Antibody Fv substitutions against a stress-response A/B barrel protein

The target is a stress-response A/B barrel domain-containing protein from leotiomyceta.

Target sequence: MPITRVTMFKIPDPEHQKQVLEKYKSLAKEAMKDGKLYILSLTAGRPHDDPRRKGYTVTAISRFASMEDMQYYDSQCAAHASLKQFVGPLKEDVMTVFFEADVEA

Starting Fv, with the heavy chain (HC) and light chain (LC) each numbered sequentially: VH: QVQLQQSGPRLVRPSQTLSLTCAISGDSITNKWSTWNWIRQSPSRGLEWLGYTYAGGVVGNDYAVSVKSRITVNPDTSRNQFTLQLNSVTPEDTALYYCARYHVEGGFDYWGQGTLVTVSS VL: QSALTQPASVSGSPGQSITISCTGTSSDASGSDGISWYQQHPDKAPKVLLYYERKRASGVSSRFSGSKSGNTASLTISGLQAEDQADYHCSSDPDTDPPVFGGGTKLTVL

Computed backbone of the complex, before any changes:
Amino acid sequence: MPITRVTMFKIPDPEHQKQVLEKYKSLAKEAMKDGKLYILSLTAGRPHDDPRRKGYTVTAISRFASMEDMQYYDSQCAAHASLKQFVGPLKEDVMTVFFEADVEA
Amino acid sequence: QVQLQQSGPRLVRPSQTLSLTCAISGDSITNKWSTWNWIRQSPSRGLEWLGYTYAGGVVGNDYAVSVKSRITVNPDTSRNQFTLQLNSVTPEDTALYYCARYHVEGGFDYWGQGTLVTVSS
Amino acid sequence: QSALTQPASVSGSPGQSITISCTGTSSDASGSDGISWYQQHPDKAPKVLLYYERKRASGVSSRFSGSKSGNTASLTISGLQAEDQADYHCSSDPDTDPPVFGGGTKLTVL
Repeated sequence: MPITRVTMFKIPDPEHQKQVLEKYKSLAKEAMKDGKLYILSLTAGRPHDDPRRKGYTVTAISRFASMEDMQYYDSQCAAHASLKQFVGPLKEDVMTVFFEADVEA
Repeated sequence: QVQLQQSGPRLVRPSQTLSLTCAISGDSITNKWSTWNWIRQSPSRGLEWLGYTYAGGVVGNDYAVSVKSRITVNPDTSRNQFTLQLNSVTPEDTALYYCARYHVEGGFDYWGQGTLVTVSS
Repeated sequence: QSALTQPASVSGSPGQSITISCTGTSSDASGSDGISWYQQHPDKAPKVLLYYERKRASGVSSRFSGSKSGNTASLTISGLQAEDQADYHCSSDPDTDPPVFGGGTKLTVL
């Protein structure tokens, strides 16, 4: 079952937001499992200035073929670990959820 | 081969600033796969992570809550080294201080030799 | 602050297997972040044994193995030898939050 992962960051500095998005672009090309690209899709952007975003300023949505691949991304992928090291000092908060689709339209 | 060489004073008076330096050879402080960390050890507290610097892009730092108001970790890319400054020290800051590299495919895989810092009148 | 709890000491006889636990209360409870293990002999810096909970660092004997169940990571040392007498530390792998160390475990080989 494919897994959808959503991560949102509170990153107050707009320049840091741009740099995190550039890191996501590099991640999409560098993330490998057994020498092969394994992330099915990755979309990242800045939520529009709407109060419902509750201060979150960068969002990434990624899809994986399996829970195993999502867990690899989470704890064993060097490219993702490098992105997390870059983002850690820049963010004020992070939220991550992941799920199998209960609804496909 | 990566090596971390520590330097700095071993005796510091209370209320002063503890300053240590960690020089890196065999790797670059700008390695995007690594953070550069300070960790201390005492009999009563075990290993205690203090903070790091990441310089593989825009410089970023993060610090342990227990010392966040007093600590600064700075990279020096021109000398390939990083520093610890811990302000307003007390005898509770007496510990063996290590610098260490954290690598995303190896953990804390290289450590400095350690510096025993005593905070005493 | 340590969010990782280790037993203060464990002991075993040569040839036996022993297990050291490392129990978390937050992000490692979900099974998302990895755990690393370090061996420290007296008067020496720690040496990495495992990272990503079970991946052995270069040169580390296969007698050292790791596992994780729920919020508890475990280091197992099989075929216990006198040289295994040391302190053992677990650490959370950094993610967007900083790492923490467990309190450490003293292994005595009797």

All structures and binding effects described here are computed predictions, not measurements.

In the model, HC Trp33→Asp seems to help binding. In CDR-H1, the tryptophan lies against target Ala78, Ala79 and Ser82, while the aspartate hydrogen-bonds to Ser82. HC Ser34 gains a backbone hydrogen bond to target Gln85 and LC Asp95 a salt bridge to target Lys84, although HC Lys32 loses its bonds to target Glu30 and Ser82. A small polar residue may let the loop settle better against this helix. The design becomes the running best.

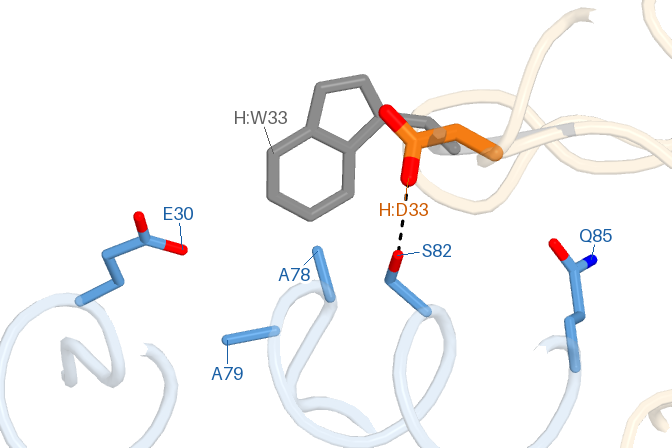
HC Trp33→Asp, with the old side chain gray, the new one orange, and target Glu30, Ala78, Ala79, Ser82 and Gln85 blue. Throughout, dashed lines are the polar contacts of just the one model drawn; a bond that most other predictions lack is treated as absent in the text.

The HC Tyr54→Arg design is predicted to bind far less tightly than the running best. The CDR-H2 tyrosine rests on target Gln85 and Phe86, a surface that probably suits a ring better than a flexible, charged chain. The arginine design cannot be placed reliably, so its contacts are unknown. Tyrosine stays.

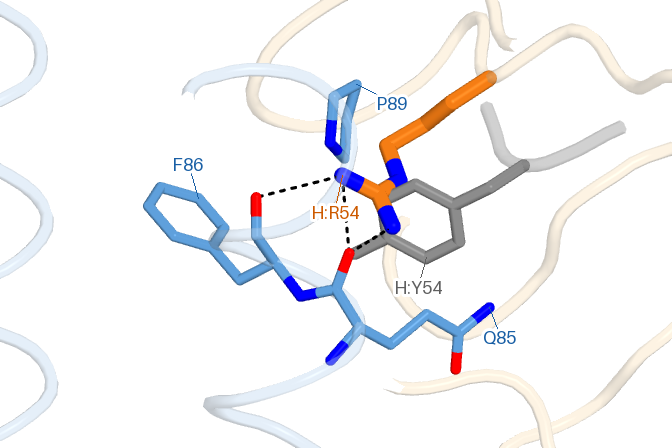
HC Tyr54→Arg with target Gln85, Phe86 and Pro89.

By the model's reckoning, HC Glu105→Arg makes a weaker binder than the running best. The CDR-H3 glutamate sits against target Ala78, and its replacement gives no dependable complex. Charge reversal or added bulk could be responsible, but the glutamate has no salt bridge to the target to explain the loss. It is retained.

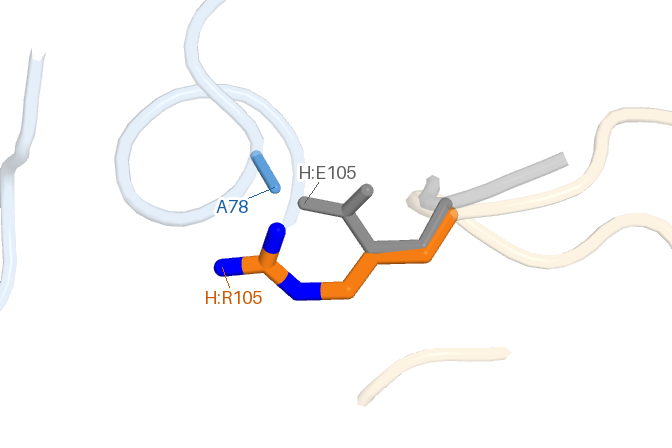
HC Glu105→Arg with target Ala78.

According to the prediction, the LC Asp33→Gly design binds far worse than the running best. This CDR-L1 aspartate only grazes target Ser75, and the glycine design's placement is uncertain, so contacts do not explain the drop. Glycine may loosen the loop or remove a useful charge. Aspartate stays.

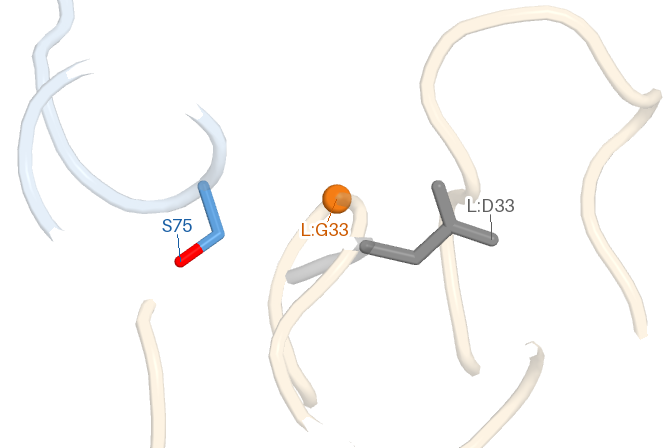
LC Asp33→Gly with target Ser75.

Taken on its own, LC Thr96→Tyr appears to favor predicted binding strongly. The CDR-L3 threonine hardly reaches target Lys84, whereas tyrosine packs against target Phe9, Lys84, Val87 and Val94 and makes a backbone hydrogen bond to Lys91. Covering this largely nonpolar patch with a ring probably outweighs the loss of the salt bridge between LC Asp95 and target Lys84. The substitution is carried forward.

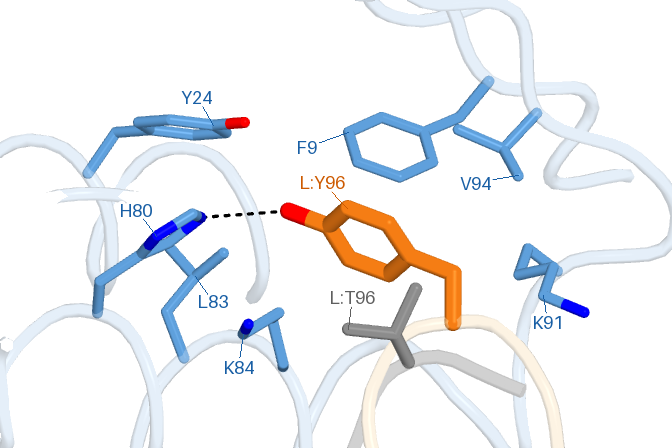
LC Thr96→Tyr, the old binder overlaid on the new pose, with target Phe9, Tyr24, His80, Leu83, Lys84, Lys91 and Val94.

With LC Asp95→Gly, the binder is expected to engage the target more readily. The aspartate leans on target Lys84, which glycine scarcely meets, and neighboring LC Tyr96 loses its backbone hydrogen bond to target Lys91. These losses do not explain a gain, though a more flexible CDR-L3 might seat the tyrosine ring better. This design is the new running best.

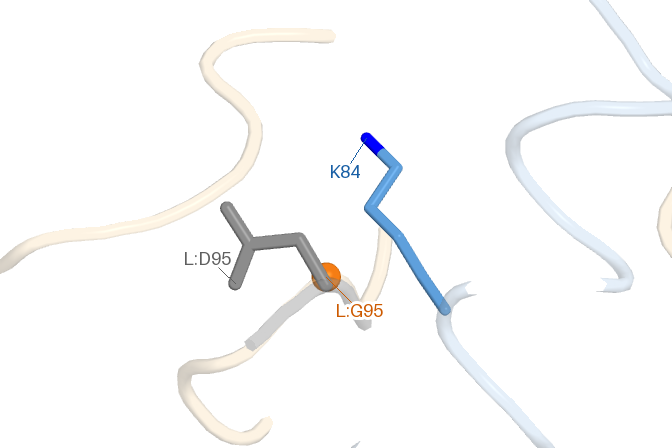
LC Asp95→Gly with target Lys84.

HC Gly57→Pro seems to hurt modelled binding. Proline packs against target Phe86, which the CDR-H2 glycine only brushes, while HC Val58 trades target His16 for Phe86. The added contact may come at the cost of a loop shape that glycine allows. Glycine is kept.

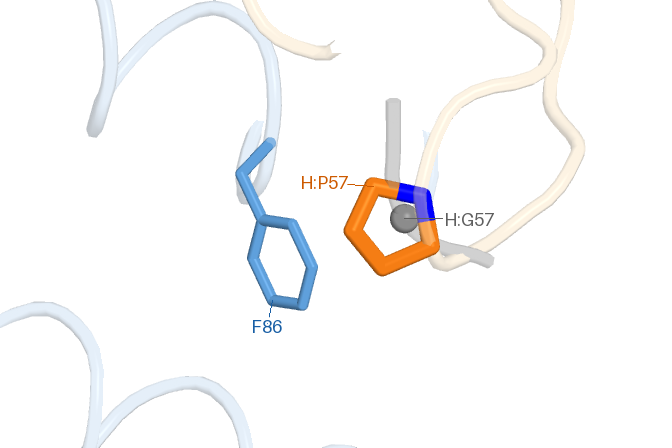
HC Gly57→Pro with target Phe86.

The LC Arg54→Asn design is predicted to bind about as tightly as the running best. Both residues sit in CDR-L2 at the margin of target Gln76, which may explain the tolerance. LC Tyr52 gains a backbone hydrogen bond to that glutamine without evident benefit, and the substitution is not adopted.

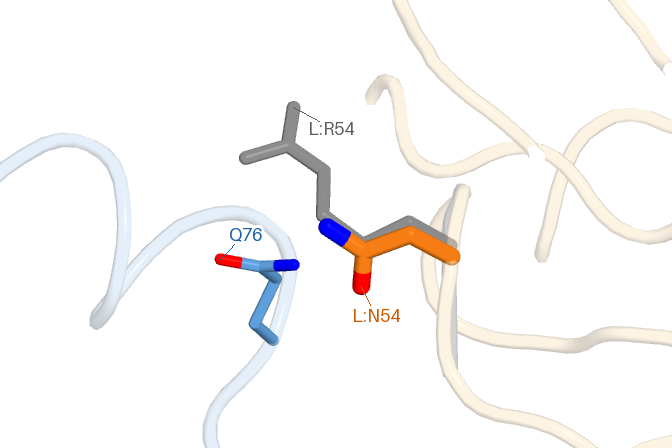
LC Arg54→Asn with target Gln76.

The model rates LC Glu53→Asn as good a binder as the running best. The CDR-L2 glutamate skims target Ser75 and Gln76, and asparagine skims only Ser75. The negative charge seems dispensable at this edge of the interface. The running best is unchanged.

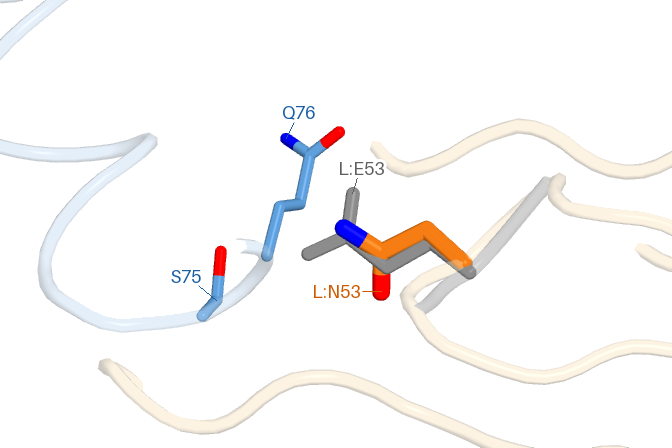
LC Glu53→Asn with target Ser75 and Gln76.

The prediction has HC Tyr54→Ile binding worse than the running best. Isoleucine keeps contact with target Phe86 but exchanges Gln85 for Pro89, and HC Ser34 loses its backbone hydrogen bond to target Gln85. Together with the arginine result, this suggests that tyrosine's flat ring matters and that hydrophobicity alone is not enough. Tyrosine remains.

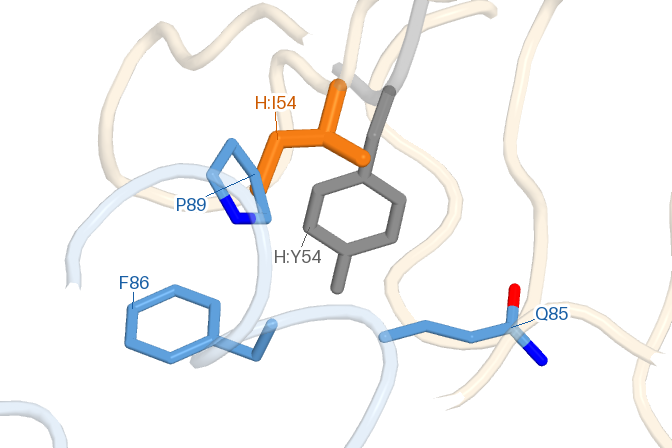
HC Tyr54→Ile with target Gln85, Phe86 and Pro89.

By itself, LC Tyr96→Glu appears to disfavor computed binding heavily. In the running best, the ring contacts target Phe9, Lys84, Val87, Gly88, Lys91 and Val94, of which glutamate keeps only Val94. It forms no salt bridge with either lysine, and a carboxylate is probably costly to bury here. The design is set aside.

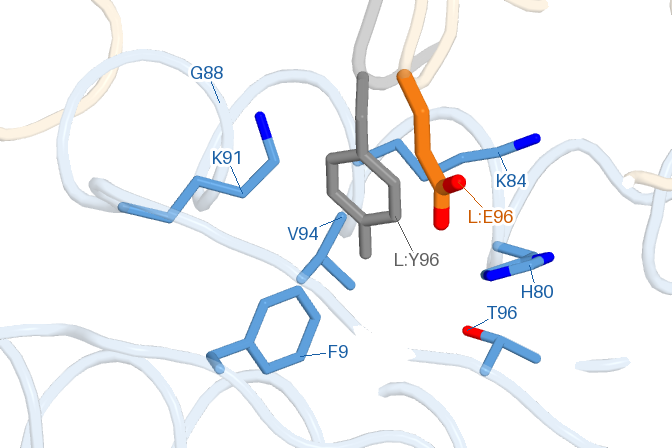
LC Tyr96→Glu with target Phe9, His80, Lys84, Gly88, Lys91 and Val94.

With LC Ser32→Tyr, the binder is expected to bind as before. The CDR-L1 serine lightly touches target Asp74, Ser75 and Lys84, and tyrosine makes only glancing contact with the first two. The larger side chain apparently finds no surface to settle on, so serine stays.

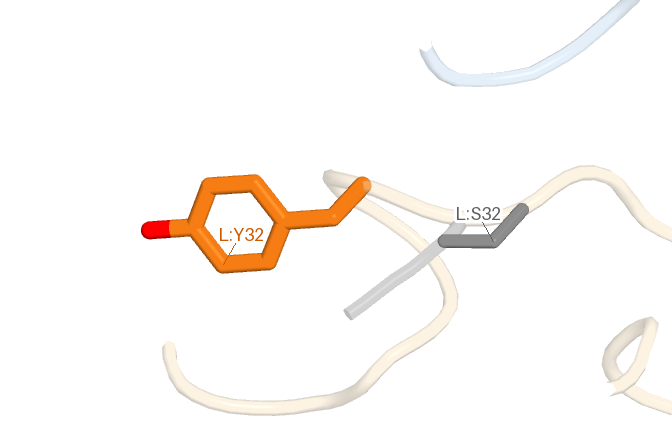
LC Ser32→Tyr, the old binder overlaid on the new pose, with no target residue near enough to draw.

HC Gly57→Val seems to hurt predicted binding badly. Like proline, valine gains packing against target Phe86 while HC Val58 loses target His16. Here HC Tyr54 also loses target Gln85. Both results suggest that a side chain at this position unsettles its CDR-H2 neighbors, and glycine is retained.

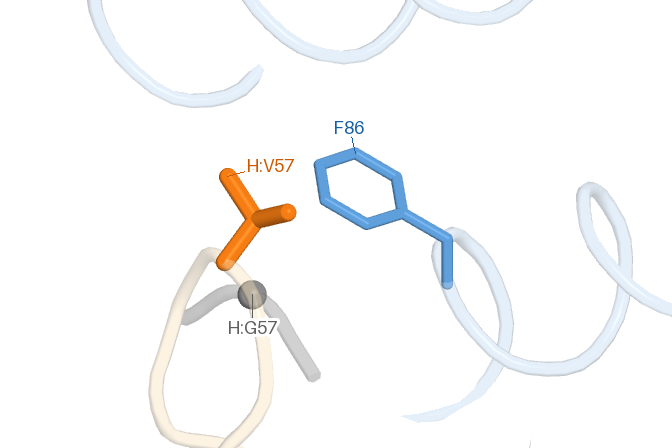
HC Gly57→Val with target Phe86.

The LC Tyr96→Asp design is computed to bind far less tightly than the running best. Of the broad patch that tyrosine covers, aspartate holds only target Val94. Acids of both lengths fare poorly, supporting the inference that this site needs a large, uncharged side chain. Tyrosine stays.

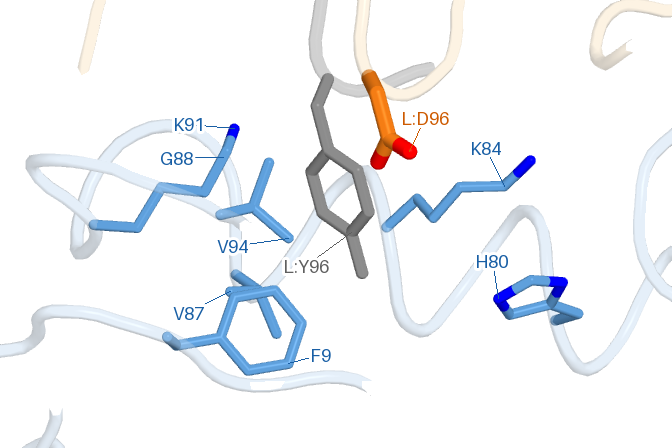
LC Tyr96→Asp with target Phe9, His80, Lys84, Val87, Gly88, Lys91 and Val94.

By the model's estimate, HC Val58→Ser gives a weaker binder than the running best. The CDR-H2 valine fits against target His16 and Leu90, whereas serine only brushes these, Gln19 and Phe86. The lost nonpolar packing probably counts for more than the restored backbone hydrogen bond between LC Tyr96 and target Lys91. Valine is kept.

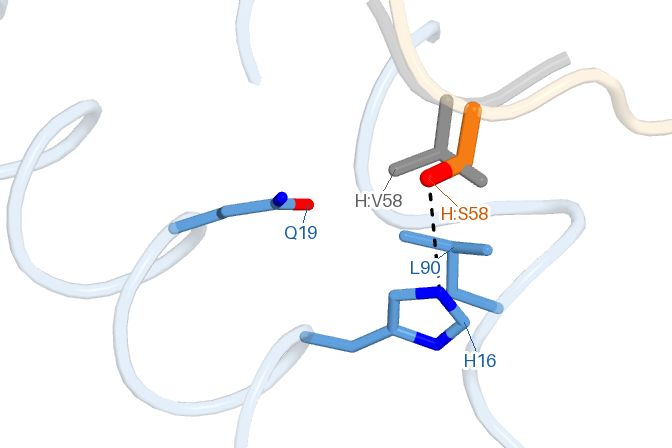
HC Val58→Ser with target His16, Gln19 and Leu90.

According to the prediction, the HC Asp33→Tyr design binds worse than the running best. The hydrogen bond to target Ser82 gives way to packing against Ala78 and Ser82, and HC Lys32 regains its salt bridge with target Glu30. This resembles the starting tryptophan arrangement and again suggests that a small hydrogen-bonding residue suits the site better than an aromatic one. Aspartate remains.

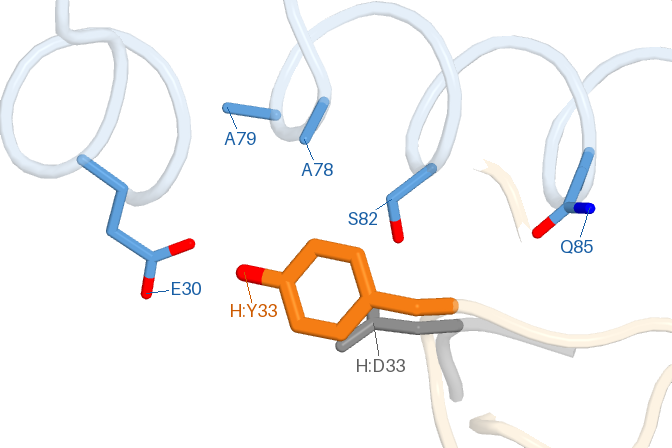
HC Asp33→Tyr with target Glu30, Ala78, Ala79, Ser82 and Gln85.

Taken alone, HC Gly60→Phe appears to disfavor binding in the model. Glycine scarcely reaches target Pro89, while phenylalanine lies against Phe86 and Pro89. However, HC Asp33 loses its hydrogen bond to target Ser82, and HC Ser34 and Thr35 lose their hold on target Gln85. Bulk in CDR-H2 may shift the binder at CDR-H1's expense, and the design is dropped.

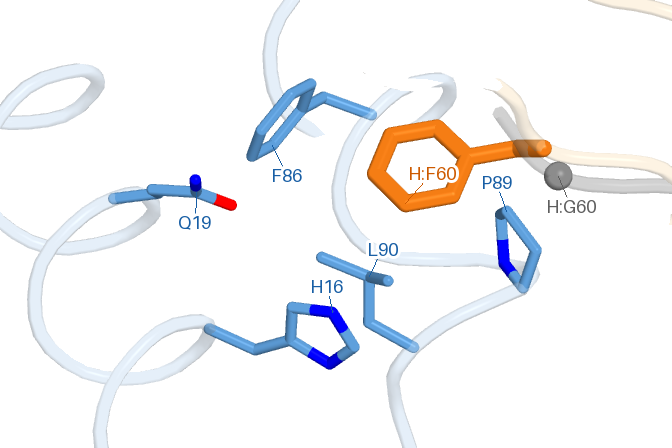
HC Gly60→Phe with target His16, Gln19, Phe86, Pro89 and Leu90.

With LC Asp33→Glu, predicted binding is about as before. Where aspartate just grazes target Ser75, the longer glutamate reaches target Lys84 and forms a salt bridge. The cost of ordering and desolvating these side chains may cancel the gain. The position tolerates a second acid far better than glycine, but the running best keeps aspartate.

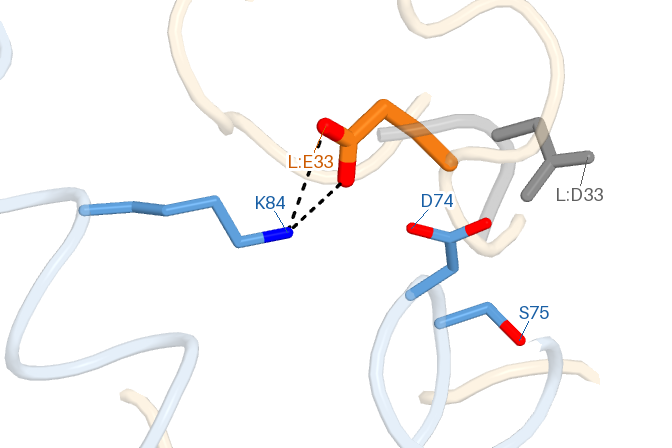
LC Asp33→Glu with target Asp74, Ser75 and Lys84.

The best design overall is HC Trp33→Asp/LC Asp95→Gly/LC Thr96→Tyr. It is predicted to bind far better than the start, and its interface is modelled with confidence.

Final sequence: VH: QVQLQQSGPRLVRPSQTLSLTCAISGDSITNKDSTWNWIRQSPSRGLEWLGYTYAGGVVGNDYAVSVKSRITVNPDTSRNQFTLQLNSVTPEDTALYYCARYHVEGGFDYWGQGTLVTVSS VL: QSALTQPASVSGSPGQSITISCTGTSSDASGSDGISWYQQHPDKAPKVLLYYERKRASGVSSRFSGSKSGNTASLTISGLQAEDQADYHCSSDPGYDPPVFGGGTKLTVL

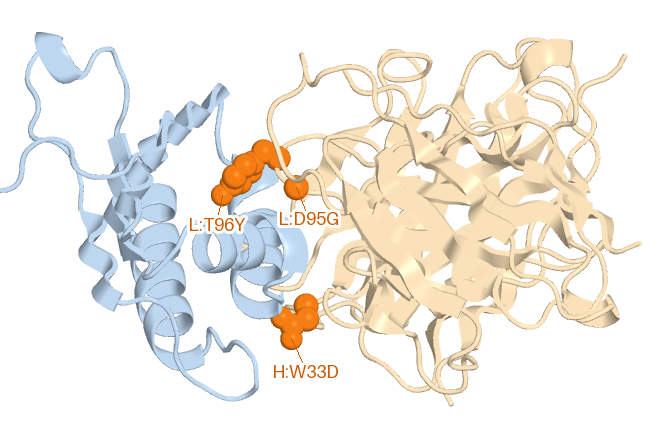
The whole final complex, with the target pale blue, the binder pale orange and side chains that differ from the start as orange spheres.

The predictions favor a binder that grips the target's helical stretch from Ala78 to Leu90 and the nonpolar patch beside it. LC position 96 does best with a large aromatic, tyrosine, reaching target Phe9, Val87 and Val94, with glycine next to it at LC position 95. HC position 33 favors a small hydrogen-bond acceptor facing target Ser82, while HC Ser34 and Thr35 hold target Gln85. In CDR-H2, the preference is for the Tyr54 ring on target Gln85 and Phe86, and for nonpolar HC Val58 against target His16 and Leu90. HC Val104 and Glu105 cover target Ala78, and either acid serves at LC position 33.

The predictions argue against acids at LC position 96, large aromatics at HC position 33, arginine or isoleucine at HC position 54, serine at HC position 58, arginine at HC position 105 and glycine at LC position 33. HC Gly57 and Gly60 are best left small, since the bulkier residues tried gain local contacts while others are lost. The substitutions tried at the peripheral LC positions 32, 53 and 54 make little predicted difference.